# Recognising a lysine-rich surface on an HU family protein

Lysine and arginine pose a double problem for a binding partner: their tips are charged, but their stems are hydrocarbon. The site considered here mixes such residues with aromatic rings and exposed backbone, along the strands and loops of an HU family DNA-binding protein from Prevotellaceae.

Target sequence: MITKADIVDDIFIMQENGQKGSLTKKEIASVVDGMLQAIRHQVAIGNAVQFREYFTISPVLKKAKTAYDFKNGTTITMPRRPGVKIKASKGFEDYIKHIYESDI

The binder is an 87-residue helical miniprotein, which starts as: GPRRPLTPEDDAVLEAAGVLSLLFVELMDEADDDGEVDDDLRAAIETQLRIAREFWTKLDAIARDVPEHRPPRDFARGMIDELRRRQ

Modelled complex:
């Protein structure tokens, strides 16, 4: 499983090939954390966040629904509640498909 | 008419029906969130509908034979009707 720390390490390595104006791993981690916090905040206040060619992160409001505990004969109430939906863009899906087809 | 005691198999059916109703809620949340039903979601709805129909037959048998543990038929019918509406 790839973690945030692994992504920071990869970004650090990629910029070393670019050479000039290199950020430290600590600086990269701070920017990555800032981005994640900004995305979370925007979604929390009701805004969709779009990254063209990658994905969109959207708030959703899940309707109240009812399930049933048949063994105990009781209603299970699922309240109206906030949620988050992440949807891959077509460009993201096409890239994944391209890589999969290249491994055949 | 004469009835029978609840068996371990009956308990398993009742417990599984509870799980099925929670999966129904999750499936309906996904359908609501997406706004449109794509092919993968449609296949999941069709599968859930097939399972729900078979399972409610078993629940009806329990309700007939074990009156103390009759599950609510209105909930079961409502679930099947909602799955059909989204199919």
């Amino acid at each position: 499983m790839i973690t945030k720390a692994d992504i920071v390490d990869d970004i650090f390595i990629m910029q070393e090939n670019g050479q000039k104006g290199s950020l430290t791993k600590k600086e990269i981690a701070s920017v990555v954390d800032g981005m994640l916090q900004a995305i979370r905040h925007q979604v929390a206040i009701g805004n969709a966040v779009q990254f063209r060619e990658y994905f969109t992160i959207s708030p959703v409001l899940k309707k109240a629904k009812t399930a049933y505990d048949f063994k105990n004969g009781t209603t299970i109430t699922m309240p109206r509640r906030p949620g988050v939906k992440i949807k891959a863009s077509k460009g993201f899906e096409d890239y994944i498909k391209h890589i999969y087809e290249s491994d055949i | 008419g004469p009835r029978r005691p609840l068996t371990p198999e009956d308990d398993a059916v009742l417990e599984a029906a509870g799980v099925l109703s929670l999966l129904f809620v999750e499936l309906m949340d996904e359908a609501d969130d997406d706004g449109e039903v794509d092919d993968d979601l449609r296949a999941a709805i069709e599968t859930q509908l097939r399972i729900a129909r078979e399972f409610w037959t078993k629940l009806d048998a329990i309700a007939r034979d074990v009156p103390e543990h009759r599950p609510p038929r209105d909930f079961a019918r409502g679930m099947i009707d909602e799955l059909r509406r989204r199919q």

All structures and shifts in binding described here come from computation, and none has been measured. Each design alters the template, meaning the best binder so far.

Initially, binder helix 1 runs along the site, with L14 and A17 against target F70, S21 at the target backbone, and D29, D32 and D33 among basic side chains. Helices 2 and 3 help surround target F70.

## L22->P/A76->D

For this design, we expect much weaker binding than the template's. Binder L22 normally rests on target A67, while A76 in helix 3 has no steady partner. No reliable complex emerges. Proline may distort helix 1, though the new aspartate could also contribute.

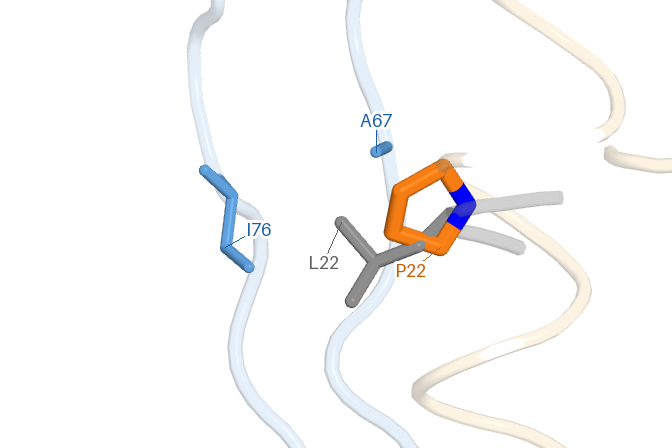
L22->P near target A67 and I76, with the old side chain gray, the new one orange and target residues blue. Here and below, any dashes link polar atoms that lie close in one sampled model; the text counts only contacts that most of the models share.

## S21->L/D32->W

Predicted recognition of the target is far poorer than in the template. Binder S21 loses the hydroxyl suited to bonding with the backbone of target Y68, and D32 loses the charge that pairs with target K65. Either loss could explain why the binder finds no convincing position.

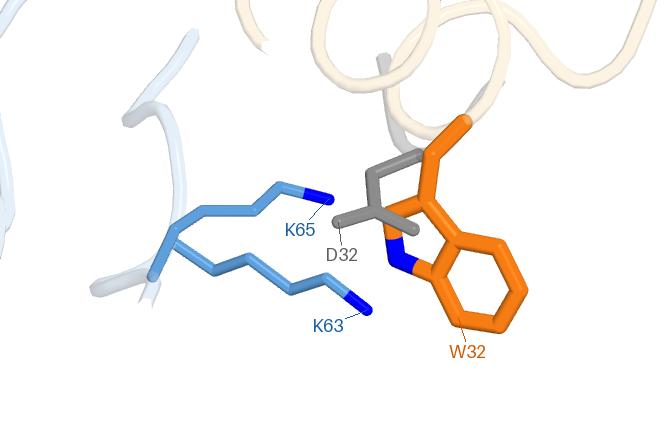
D32->W beside target K63 and K65.

## D32->Q

The prediction classes this change as strongly affinity-reducing. In the template, D32 lies against target K63 and forms a salt bridge with target K65. Glutamine is polar but longer and neutral, so the charge probably matters, although the new complex is too uncertain to inspect.

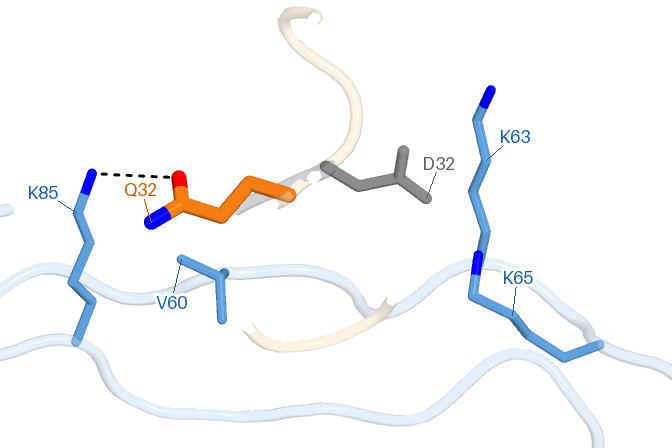
D32->Q with target V60, K63, K65 and K85.

## S21->Y

This design's affinity is estimated to be far below the template's. Binder S21 fits against target A67 while hydrogen-bonding to the neighbouring backbone. Tyrosine presumably holds its hydroxyl too far out to keep that bond, and no dependable binding mode is found.

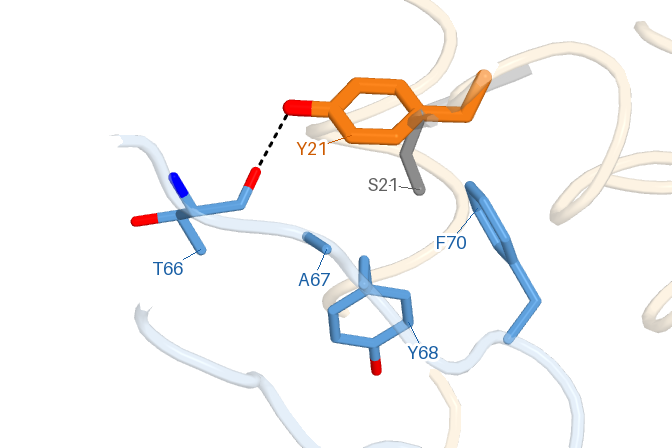
S21->Y alongside target T66, A67, Y68 and F70.

## A17->K

With this change in the binder, predicted affinity falls sharply. The methyl group of A17 touches target F70 in the template. A long, charged side chain plausibly fits badly beside that ring, but its actual contacts cannot be assigned.

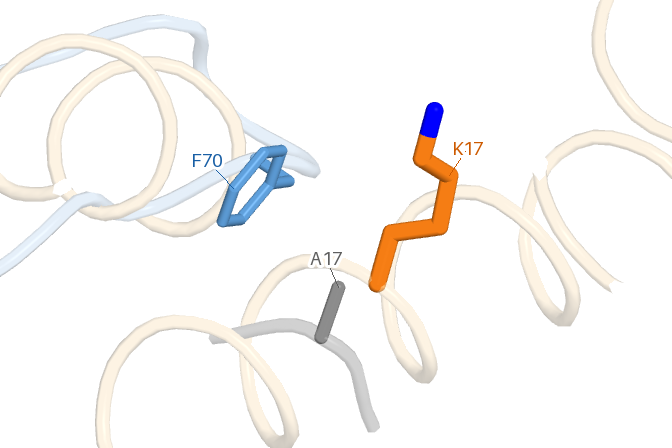
A17->K near target F70, with the variant laid onto the template's pose.

## A17->V/D29->P

If tested, this design is expected to finish well behind the template. Valine adds bulk where binder A17 meets target F70. Proline removes the carboxylate that bridges target K65 and R81, and may also bend helix 1. Placement becomes uncertain, and the two effects cannot be separated.

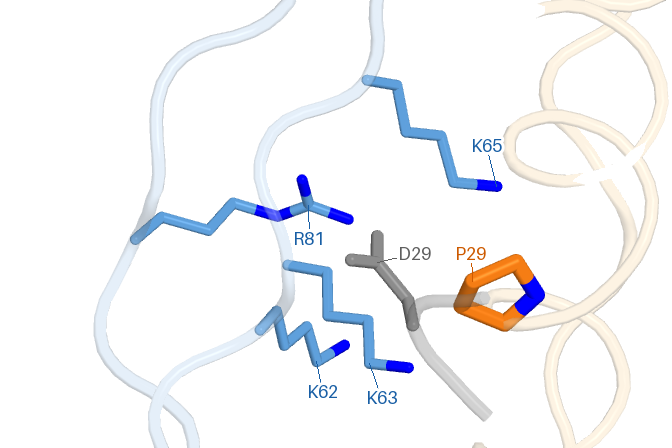
D29->P among target K62, K63, K65 and R81.

## M28->E/D34->W

Here we expect binding to be much weaker than the template's. Binder M28 lies along target K65, whereas D34 only grazes target K85. Glutamate might seem a natural partner for lysine, yet no credible complex results. Lost nonpolar contact or the bulky tryptophan could be responsible.

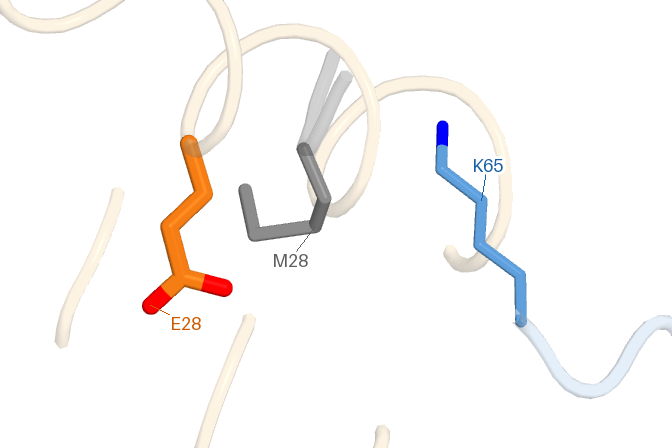
M28->E next to target K65.

## D33->I

Modelled recognition improves over the template. Binder D33 touches target V60, pairs with target K62 and makes a backbone hydrogen bond to target K85. Isoleucine gives up those polar links and settles against target V60 and K85, suggesting that valine and a lysine stem offer a nonpolar patch.

Nearby, binder D32 gains contact with target K62 and a hydrogen bond to the backbone of target K63, while binder F75 leaves target T66 and A67. This design becomes the template.

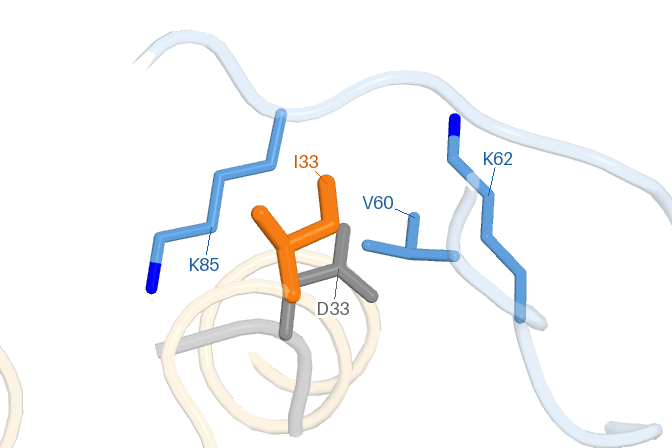
D33->I with target V60, K62 and K85.

## G18->D

This change is classed as affinity-reducing in the prediction. Binder G18, in helix 1, scarcely reaches the target. Aspartate hydrogen-bonds to the backbone of target F70 and K71, but brings its charge close to target D69. Repulsion, along with contacts lost at binder S21, L22 and V25, may outweigh the new bonds.

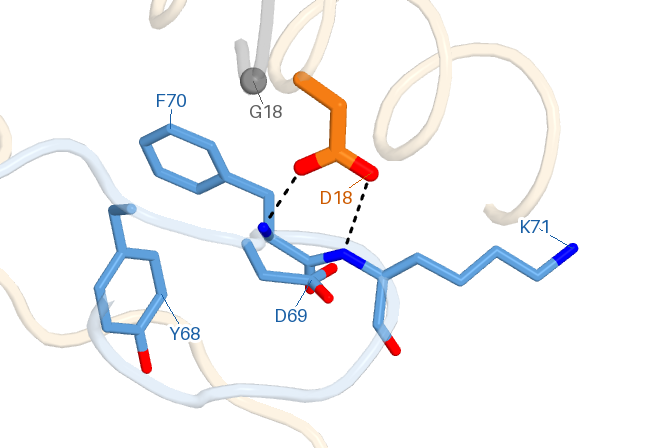
G18->D beside target Y68, D69, F70 and K71.

## S21->G/R86->L

Affinity is estimated to be much lower than the template's. Replacing binder R86 removes a positive charge near target K63 and K65, which looks helpful in principle. Glycine, however, lacks the hydroxyl for bonding to target Y68 and may loosen helix 1. No clear binding mode remains, and neither change is isolated.

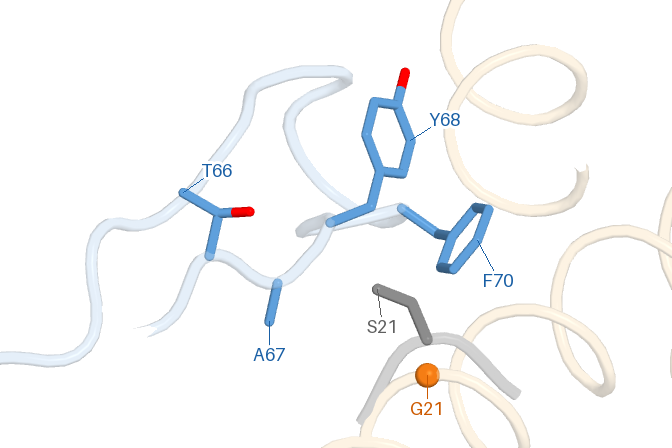
S21->G near target T66, A67, Y68 and F70.

## A17->V/L59->P

When these changes enter the binder, computed affinity drops steeply. A17 in helix 1 and L59 in helix 2 both touch target F70 in the template. Valine may crowd the ring and proline may disrupt its helix, but there is no trustworthy complex to distinguish these explanations.

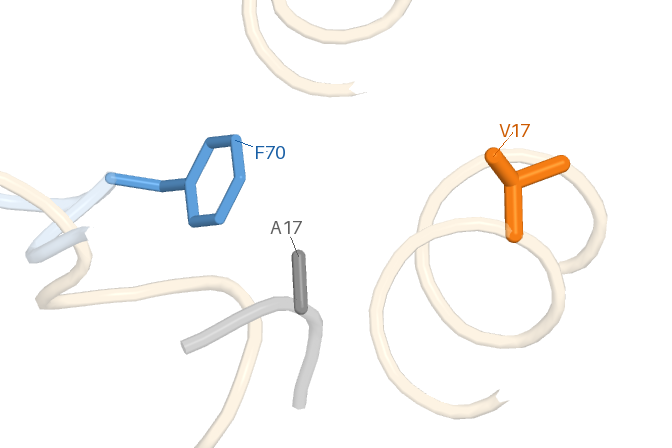
A17->V beside target F70, with the variant laid onto the template's pose.

## G18->T/P72->Q

In a test, this design is predicted to come out ahead of the template. Where glycine offers almost nothing, binder T18 rests against target D69 and hydrogen-bonds to the backbone of target F70. Unlike aspartate, it does so without a negative charge.

In helix 3, Q72 keeps proline's contacts with target Y68 and F70 and adds its own bond to the latter's backbone. Binder E15 gains a salt bridge to target K71, although D32 loses its recently acquired contacts. Either change could supply the benefit, and both pass into the new template.

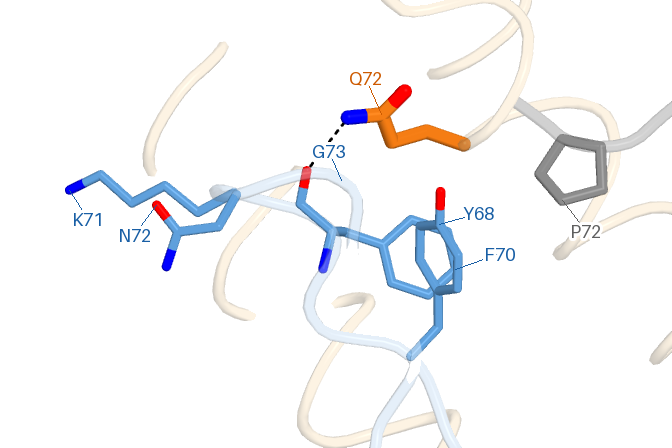
P72->Q with target Y68, F70, K71, N72 and G73, the old binder laid onto the new pose.

## Q72->G

For this design, we expect binding on par with the template's. Glycine loses the hydrogen bond to target F70 and only brushes target Y68 and F70. The glutamine side chain thus seems dispensable, so the preceding gain may come from T18 or from removing proline. The template keeps Q72.

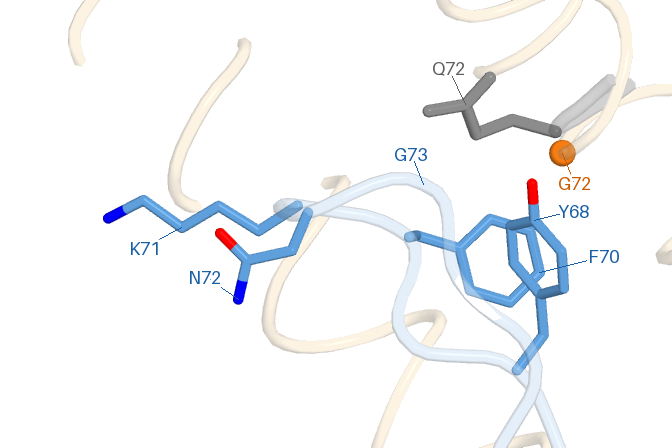
Q72->G near target Y68, F70, K71, N72 and G73.

## F75->H

Predicted recognition is about equal to the template's. Binder F75, in helix 3, spans target T66, A67, Y68 and F70. Histidine retains the aromatic partners, and binder M79 comes into contact with target F70, perhaps compensating for the smaller ring. The change is not carried forward.

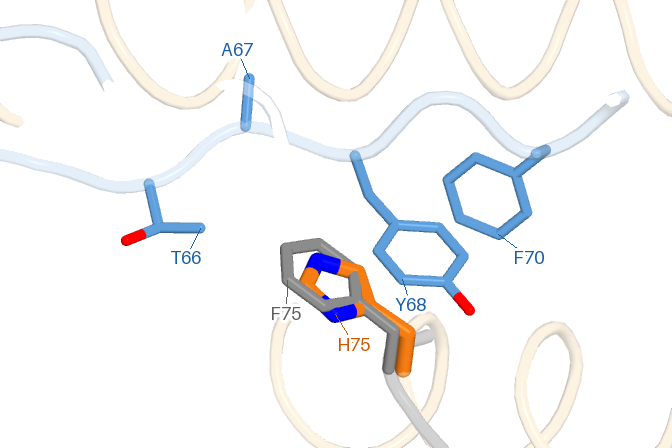
F75->H facing target T66, A67, Y68 and F70.

## S21->A/P71->S

The prediction marks this pair as strongly affinity-reducing. Binder A21 touches target F70, but lacks serine's contact with target A67 and its bond to the backbone of target Y68. Binder S71 hydrogen-bonds to target Y68, which proline hardly reaches, and binder D34 pairs with target K85. These gains apparently fall short. The other position 21 designs point to the missing hydroxyl, though S71 may share responsibility.

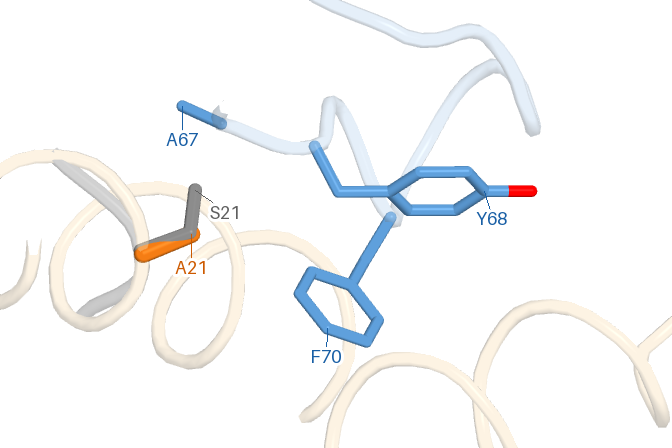
S21->A with target A67, Y68 and F70.

## F75->W

This design's estimated affinity is close to the template's. Tryptophan keeps contact with target A67, Y68 and F70 while losing target T66. Together with the histidine result, this suggests that binder position 75 accepts rings of different sizes. F75 stays.

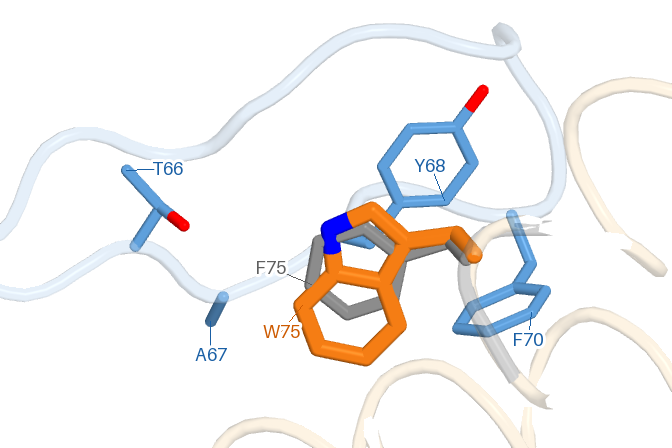
F75->W against target T66, A67, Y68 and F70.

## D29->W/F75->V

With this pair in place, predicted affinity falls. Binder W29 spreads over target K62, K65, M78 and R81 and bonds to the backbone of target K63, but forfeits aspartate's salt bridges. Binder V75 reaches only target Y68 and F70. A new bridge from binder E26 to target R81 does not rescue the design, which may miss the charge, the ring or both.

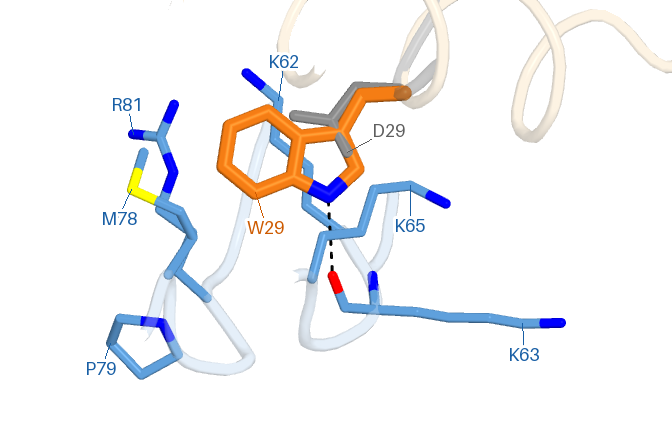
D29->W among target K62, K63, K65, M78, P79 and R81.

## E15->R/L59->N

If tested, this design is expected to trail the template by a wide margin. Arginine puts a positive charge where binder E15 pairs with target K71, and asparagine puts a polar group where binder L59 meets target F70. Both are plausible mismatches, but the complex cannot be modelled with confidence.

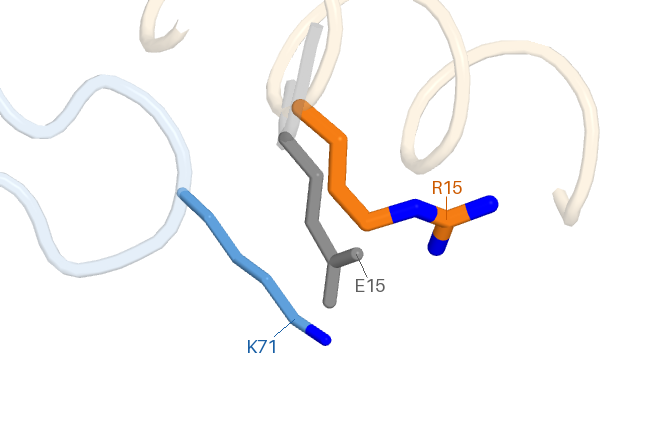
E15->R beside target K71.

## The resulting binder: G18->T/D33->I/P72->Q

The best design overall is: GPRRPLTPEDDAVLEAATVLSLLFVELMDEADIDGEVDDDLRAAIETQLRIAREFWTKLDAIARDVPEHRPQRDFARGMIDELRRRQ

It is predicted to bind far better than the starting design, with moderate confidence in the modelled interface.

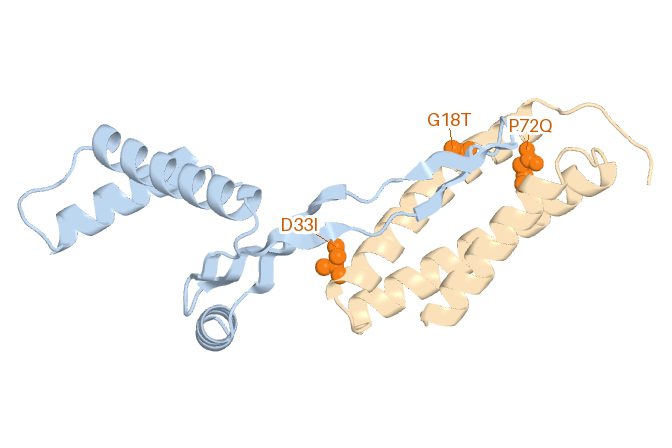
The final complex, with the target pale blue, the binder pale orange and the side chains of G18->T/D33->I/P72->Q as orange spheres.

## What this target wants

The predictions favor small, neutral hydrogen-bonding side chains along the target backbone: serine at binder position 21 and probably threonine at 18. Around target F70, they favor the nonpolar binder residues L14, A17 and L59. Position 75 accepts several aromatic rings, and position 72 can do without a side chain.

Charge is best placed selectively. Binder D29 and D32 serve target K65, with D29 also reaching target R81, and binder E15 pairs with target K71. At binder position 33, isoleucine against valine and lysine stems is preferred to a salt bridge, while L22, V25 and M28 supply nonpolar contact along the middle of helix 1.

The predictions argue against replacing S21, enlarging A17, neutralising D32 or placing an acid near target D69. New prolines in helices 1 and 2 also look best avoided, although that evidence comes only from paired changes.